Client: What is the target?

Consultant: A macro domain-containing protein from the Terrabacteria group, possibly just one domain of it. The site combines several loops with neighbouring helices, including one near the chain's end.

Client: The target sequence is: MIIYTKNNLFKSPAKVLVNTVNTVGVMGKGIALEFKRLYPDMFHQYQRYCENGQLSIGKLWLYKSPTKWILNFPTKQDWRNKSKIEYLEAGLKKFVENYQRLGITSISFPELGAGNGGLDWNKEVRPLMERYLSKLPIRIYIHLYSKKNPKAEFMSIKETQTWLNSQPDL

The starting 77-residue minibinder is: MTEEEVRAEVAELGGLLERQVALIKRYDDISPREIRAAEEGFEDAKRIDDPRETLDKFWDVVALIRNLVADSDRRRQ

Backbone model:
Amino acid sequence: MIIYTKNNLFKSPAKVLVNTVNTVGVMGKGIALEFKRLYPDMFHQYQRYCENGQLSIGKLWLYKSPTKWILNFPTKQDWRNKSKIEYLEAGLKKFVENYQRLGITSISFPELGAGNGGLDWNKEVRPLMERYLSKLPIRIYIHLYSKKNPKAEFMSIKETQTWLNSQPDL
Amino acid sequence: MTEEEVRAEVAELGGLLERQVALIKRYDDISPREIRAAEEGFEDAKRIDDPRETLDKFWDVVALIRNLVADSDRRRQ
Repeated sequence: MIIYTKNNLFKSPAKVLVNTVNTVGVMGKGIALEFKRLYPDMFHQYQRYCENGQLSIGKLWLYKSPTKWILNFPTKQDWRNKSKIEYLEAGLKKFVENYQRLGITSISFPELGAGNGGLDWNKEVRPLMERYLSKLPIRIYIHLYSKKNPKAEFMSIKETQTWLNSQPDL
Repeated sequence: MTEEEVRAEVAELGGLLERQVALIKRYDDISPREIRAAEEGFEDAKRIDDPRETLDKFWDVVALIRNLVADSDRRRQ
């Protein structure tokens, strides 16, 4: 059963939260950056997996904390690249095959591969996610993106120069 | 923006990005992989033929570096 919500992913009642990641070990933007801030031990293990080639498109990694489980879901190969629908499909197939064995009974997804990933939510991503998830006998939340654009804070050369000049000389 | 104006911004922001990359290399708590990501993002963007696309990618690298420094500042609080 899919429940669409505009609520903050990090405040979801679901046991499992999906983190969208690349395979090169950077959580630098969007929800991945917030996951890095909230779960630093998870981030360090993620970096080790990427260094060792243990995380790839179509391979999911479940991190268990005392309060939430985080399903790390590769949607890009590199943070600079756009996502591709086949990357999402590979991960969704793996999720459908394994969610029961992993003990997942409730889960919150972001809009996979949209936003910084560059895929169209309505035309590409939502139909794919519904195809794989709609019939699963678990509670599934899909958190719709709120358009606060963090790039706008830095898109000034004058502000960037001022910021650099204010940094300590380490 | 005219193409001439875009190229002027690419040049100016490129100089600032050189300084930003040098800045994060002096941090002992920013990982080598994260530093390499910023470096590669900057170098790859410089190779793009379209200056409007170069400028967009430069702003992506600026955002990454700003977030790395902000995270380091939070760790020191």

Consultant: Every structure and binding effect here is computed, not measured. Each step changes the binder and is compared with the parent sequence, the best so far. The starting design has no reliable docked position, so its contacts are unknown.

Client: Leu64 to Tyr, in the binder's third helix: good idea or bad idea?

Consultant: Neither; predicted binding holds steady. The placement stays uncertain, and Leu stays.

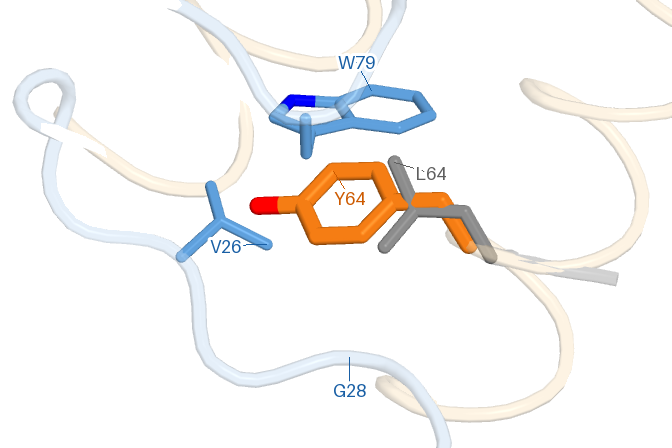
Leu64 to Tyr near target Val26, Gly28 and Trp79, with the old side chain gray, the new orange and target residues blue. Here and below, any dashes link polar atoms that lie close in one sampled model; a bond that most other predictions lack is treated as absent in the text.

Client: What is the expected effect of Leu23 to Phe, in the first helix?

Consultant: It is expected to diminish binding. Neither version docks convincingly, so contacts offer no explanation.

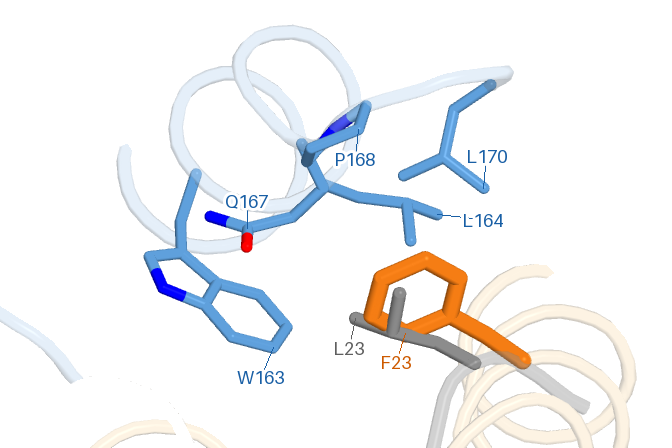
Leu23 to Phe near target Trp163, Leu164 and Gln167.

Client: Is Leu16 to Phe, in the same helix, likely to hurt?

Consultant: Yes, the model suggests so, again without a dependable pose to say why.

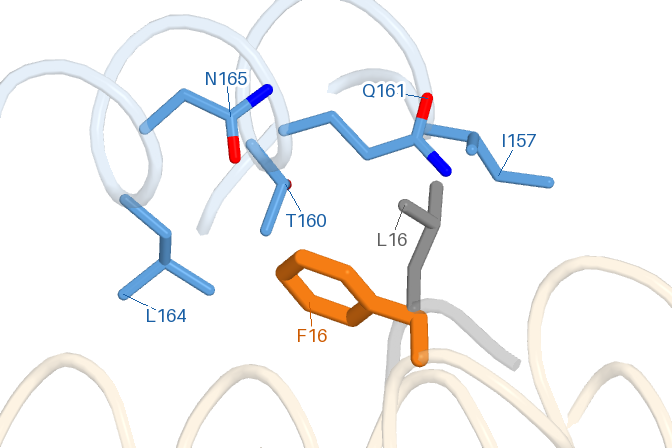
Leu16 to Phe near target Thr160, Gln161 and Leu164.

Client: Val69 to Ala with Ala70 to Glu, in the third helix: good or bad?

Consultant: Good; predicted affinity rises, and this becomes the parent sequence. The binder now settles into place, with Ala69 against target Trp163 and Glu70 hydrogen-bonded to it. A small side chain may make room for the ring while a carboxylate accepts its NH, but the changes share the credit.

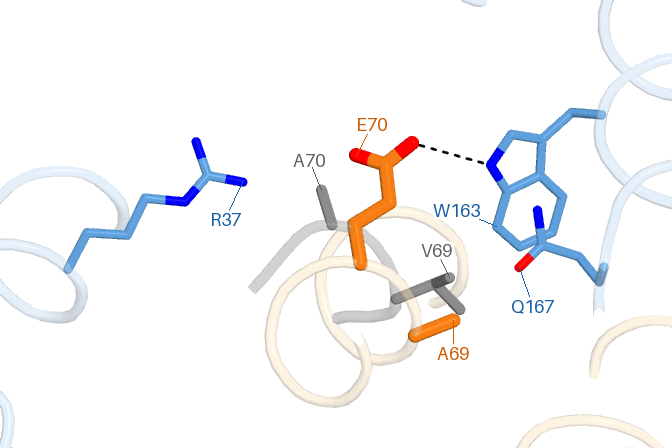
Val69 to Ala and Ala70 to Glu near target Arg37, Trp163 and Gln167.

Client: Second-helix Arg33 hydrogen-bonds to the backbone of target Val24 and lies against Gly25 and Glu51. What should Arg33 to Ile do?

Consultant: It is expected to enhance binding, and carries forward. Ile keeps Gly25 and Glu51 and adds target Gln47, though binder Leu13 leaves target Ile157. Compact nonpolar packing seems worth more here than the hydrogen bond.

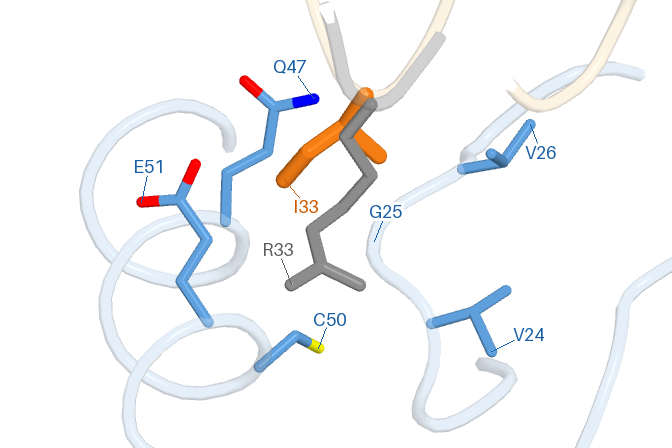
Arg33 to Ile near target Val24, Gly25, Gln47 and Glu51.

Client: Second-helix Asp44 forms a salt bridge with target Arg80. Would Asp44 to Glu hurt?

Consultant: No, predicted binding stays about the same. Glu makes the same bridge, so either length apparently serves. Asp remains.

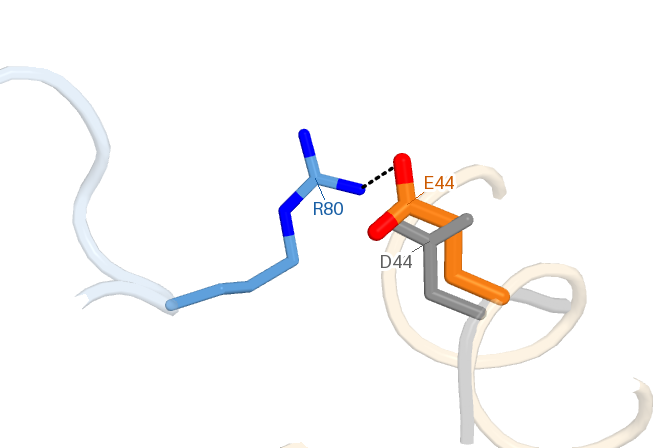
Asp44 to Glu beside target Arg80.

Client: Binder Ala37 rests on target Trp79, and Asp71 pairs with target Arg37. Ala37 to Arg with Asp71 to Glu: good or bad?

Consultant: Bad; predicted binding drops sharply, and the pose becomes unreliable. Arg may crowd Trp79, or the longer acid may misplace the salt bridge.

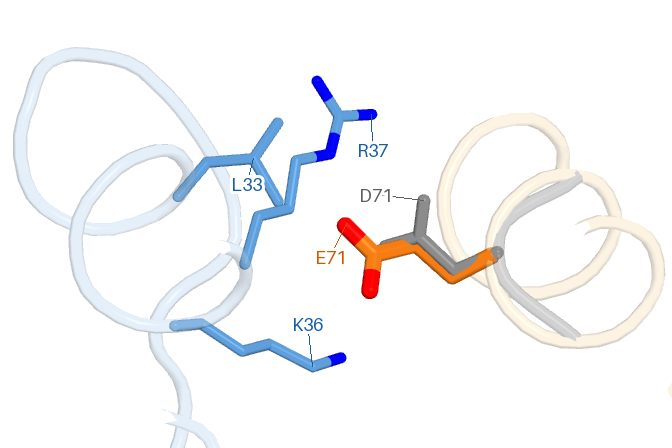
Asp71 to Glu, overlaid on the parent sequence's pose, near target Leu33, Lys36 and Arg37.

Client: Loop residue Tyr27 grazes target Gln167, and third-helix Asp60 pairs with target Lys29. What do you expect from Tyr27 to His with Asp60 to Tyr?

Consultant: Weaker predicted binding. His finds no lasting partner, Tyr60 leans on target Lys29 and Trp79, and binder Ile33 loses Gln47. The new packing may not repay the lost salt bridge.

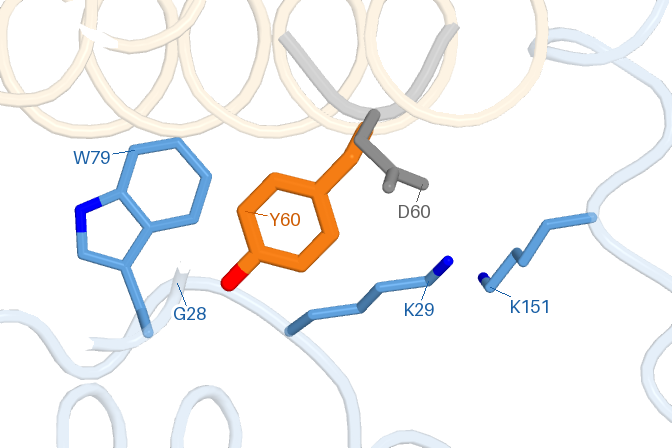
Asp60 to Tyr near target Lys29, Trp79 and Lys151.

Client: Leu16 contacts target Thr160, Gln161 and Leu164; second-helix Glu34 pairs with target Lys36 and touches Phe43. Would Leu16 to Ser with Glu34 to Tyr hurt?

Consultant: Yes, that is the prediction. Ser keeps Leu164 and hydrogen-bonds to target Asn165, while the first helix's contacts rearrange. Tyr meets target Val26 and Phe43 and bonds to Met27's backbone. Losing leucine's packing or the salt bridge could outweigh those gains.

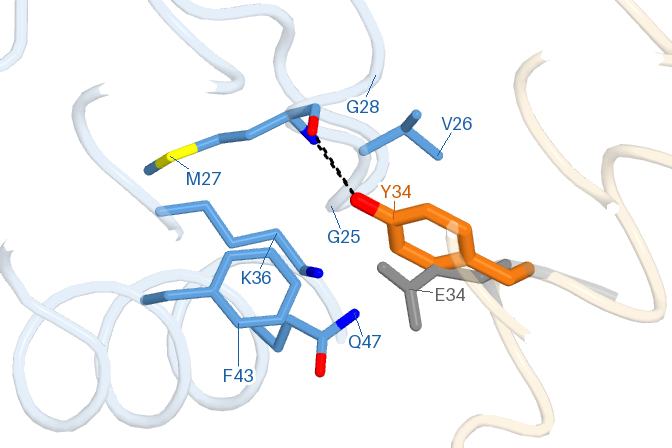
Glu34 to Tyr near target Val26, Met27, Lys36 and Phe43.

Client: Third-helix Ala63 just brushes target Phe154. Ala63 to Ser: good or bad?

Consultant: Neither; predicted binding holds, and Ala stays. Ser makes no persistent contact, suggesting that little depends on that touch.

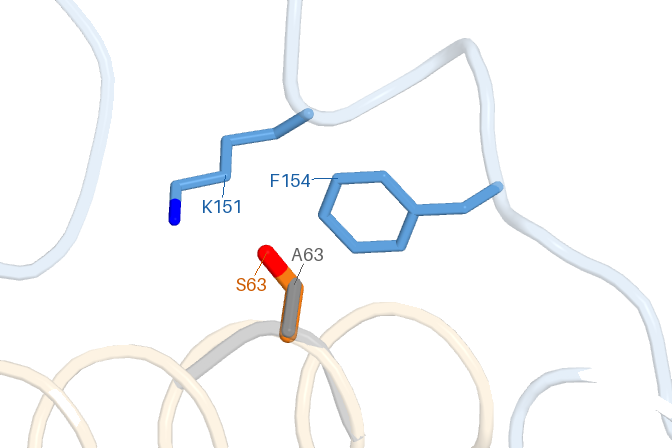
Ala63 to Ser near target Lys151 and Phe154.

Client: First-helix Gly14 has no steady partner, and second-helix Gly41 skims target Trp79 and Arg80. What about Gly14 to Thr with Gly41 to Ala?

Consultant: No real effect is expected, so both glycines remain. Thr stays clear of the target, Ala packs against Trp79 and Arg80, and binder Leu13 and Leu16 reach target Ile157. Extra contacts need not bring a gain.

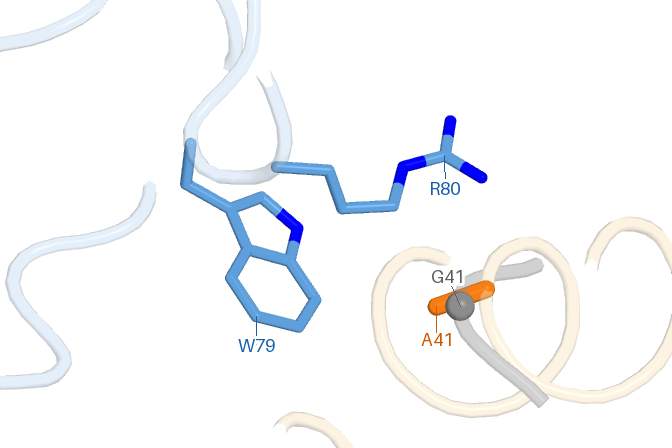
Gly41 to Ala beside target Trp79 and Arg80.

Client: Third-helix Asp73 lightly touches target Gln167. Is Asp73 to Asn likely to hurt?

Consultant: No, it is predicted to help, and joins the parent sequence. Asn hydrogen-bonds to Gln167 and contacts target Pro168. An amide can donate as well as accept, which probably suits this uncharged spot.

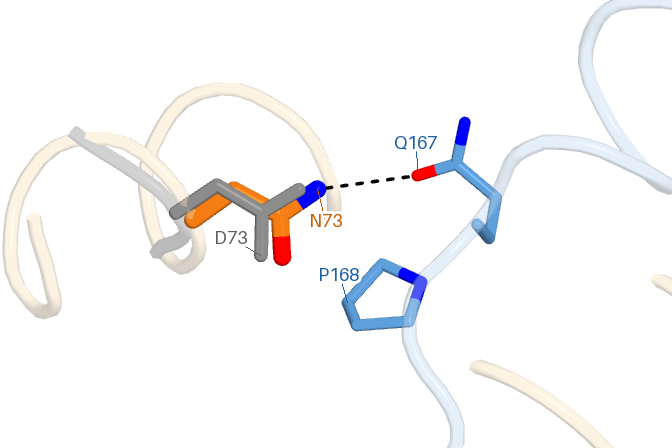
Asp73 to Asn beside target Gln167 and Pro168.

Client: First-helix Leu13 grazes target Ile157 and Thr160, and Glu70 bonds to Trp163. Leu13 to Lys with Glu70 to Arg: good or bad?

Consultant: Bad; predicted binding falls steeply. Lys reaches target Phe154, Arg has no stable partner, and the first helix loses several contacts while gaining another. Arg cannot accept tryptophan's hydrogen bond, a plausible cause, though Lys may contribute.

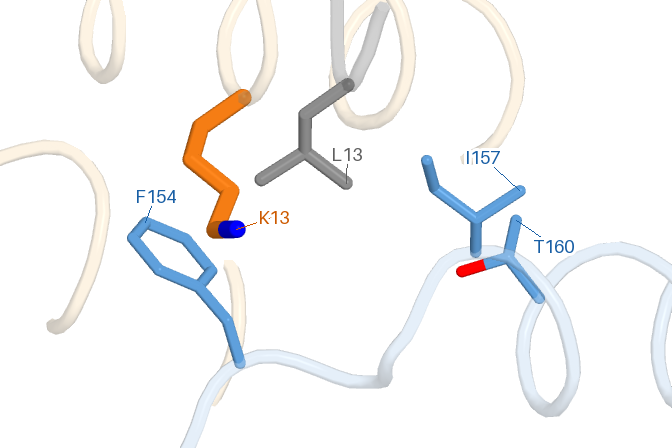
Leu13 to Lys near target Phe154, Ile157 and Thr160.

Client: Gly41 still skims Trp79 and Arg80, and third-helix Arg66 lies against target Phe154 and Trp163. What should Gly41 to Ala with Arg66 to Met do?

Consultant: It is expected to diminish binding greatly. Ala packs as it did earlier, while Met keeps Trp163 but trades Phe154 for target Thr160. Since Ala41 is tolerated in the earlier pairing, Met is the likelier cause, perhaps lacking a flat group to lay against these rings.

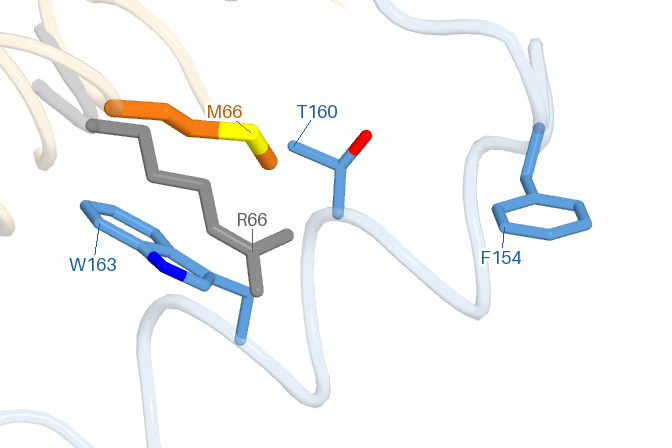
Arg66 to Met near target Phe154, Thr160 and Trp163.

Client: Second-helix Glu40 only brushes target Arg80, and Arg66 sits on those same rings. Would Glu40 to Leu with Arg66 to Tyr hurt?

Consultant: No, the model says it helps, and both carry forward. Leu packs against Arg80; Tyr holds Phe154 and Trp163 and adds target Met155. Binder Asn67 loses a bond to target Gly28's backbone, and Asn73 leaves Pro168. Tyr is flat like arginine's tip, which may explain its fit, but Leu could also supply the gain.

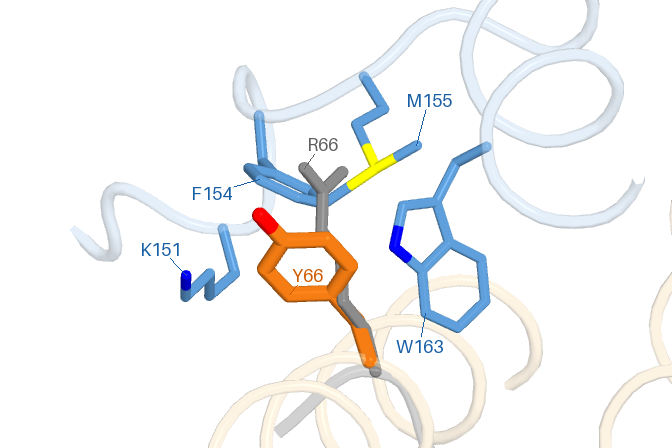
Arg66 to Tyr near target Phe154, Met155 and Trp163.

Client: Ile33 contacts target Gly25, Gln47 and Glu51, and third-helix Leu68 grazes target Lys36. Ile33 to Ser with Leu68 to Val: good or bad?

Consultant: Bad; predicted binding drops a long way. Ser only skims its surroundings and Val still grazes Lys36, although binder Asp71 gains a salt bridge to that lysine. Ser is probably too small to replace isoleucine's packing.

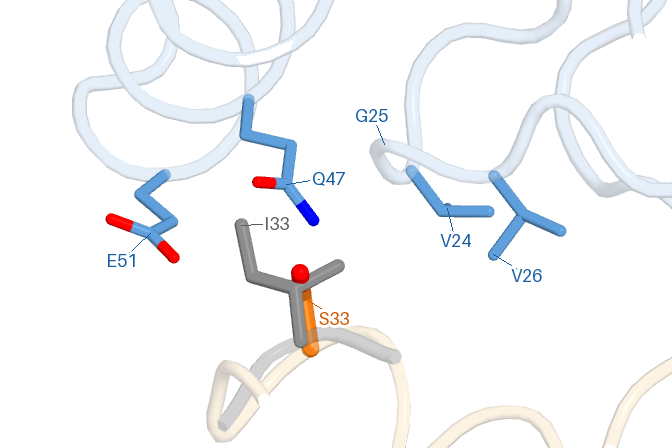
Ile33 to Ser near target Val24, Gly25, Gln47 and Glu51.

Client: With Ile33 packed that way and Glu70 bonded to target Trp163, what do you expect from Ile33 to Leu with Glu70 to Val?

Consultant: A large predicted loss. Leu keeps Gln47 and Glu51 but misses Gly25, and Val makes no lasting contact. The missing Trp163 bond is again a suspect, though leucine's different branching may also matter.

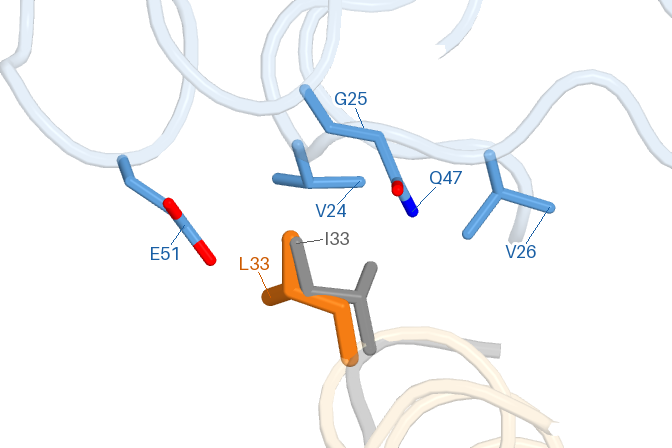
Ile33 to Leu near target Gly25, Gln47 and Glu51.

Client: Glu34 pairs with target Lys36 and touches Phe43, while Leu68 grazes Lys36. Would Glu34 to Tyr with Leu68 to Asp hurt?

Consultant: Yes, severely in the prediction, and no trustworthy pose remains. Tyr gives up the salt bridge, and Asp might disturb the binder's own helix, but there are no contacts to decide between them.

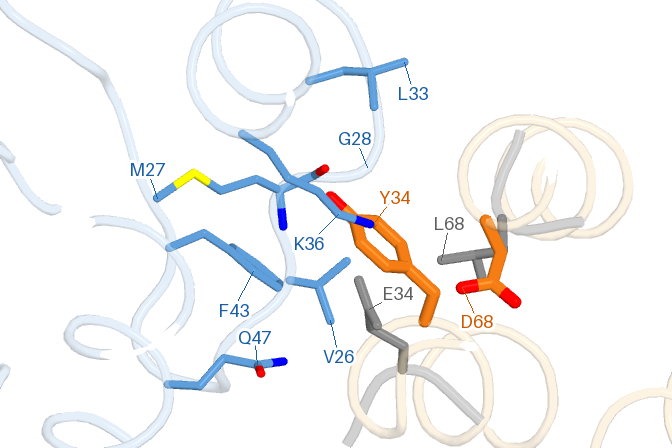
Glu34 to Tyr and Leu68 to Asp, overlaid on the parent sequence's pose, near target Val26, Lys36 and Phe43.

Client: Which design is best overall?

Consultant: The one carrying Ile33, Leu40, Tyr66, Ala69, Glu70 and Asn73. It has a confident modelled interface and far better predicted binding than the start.

Its sequence is: MTEEEVRAEVAELGGLLERQVALIKRYDDISPIEIRAAELGFEDAKRIDDPRETLDKFWDVVALIYNLAEDSNRRRQ

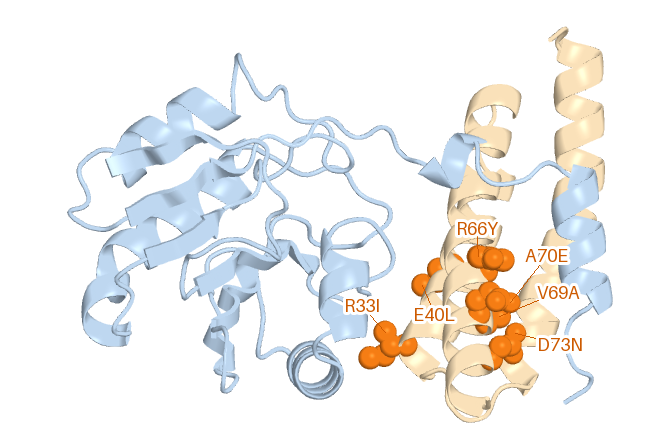
The final complex, with the target pale blue, the binder pale orange and side chains that differ from the start as orange spheres.

Client: So what does this target want from a binder?

Consultant: The predictions favor surrounding target Trp163 with a flat side chain at binder position 66, a small one at 69 and a hydrogen-bond acceptor at 70, with an amide at 73 for target Gln167. Binder Leu16 and Leu23 cover the same target helix. Elsewhere they favor Ile33 against target Gly25, Gln47 and Glu51, and Ala37 and Leu40 against target Trp79 and Arg80. Binder acids at 34, 44, 60 and 71 meet target Lys36, Arg80, Lys29 and Arg37, respectively.

They disfavor replacing Glu70 with Arg or Val, Ile33 with Ser or Leu, and Ala37 with Arg, as well as Met at 66 and Tyr at 34 or 60. Those warnings all come from paired changes, so blame for any single residue is an inference.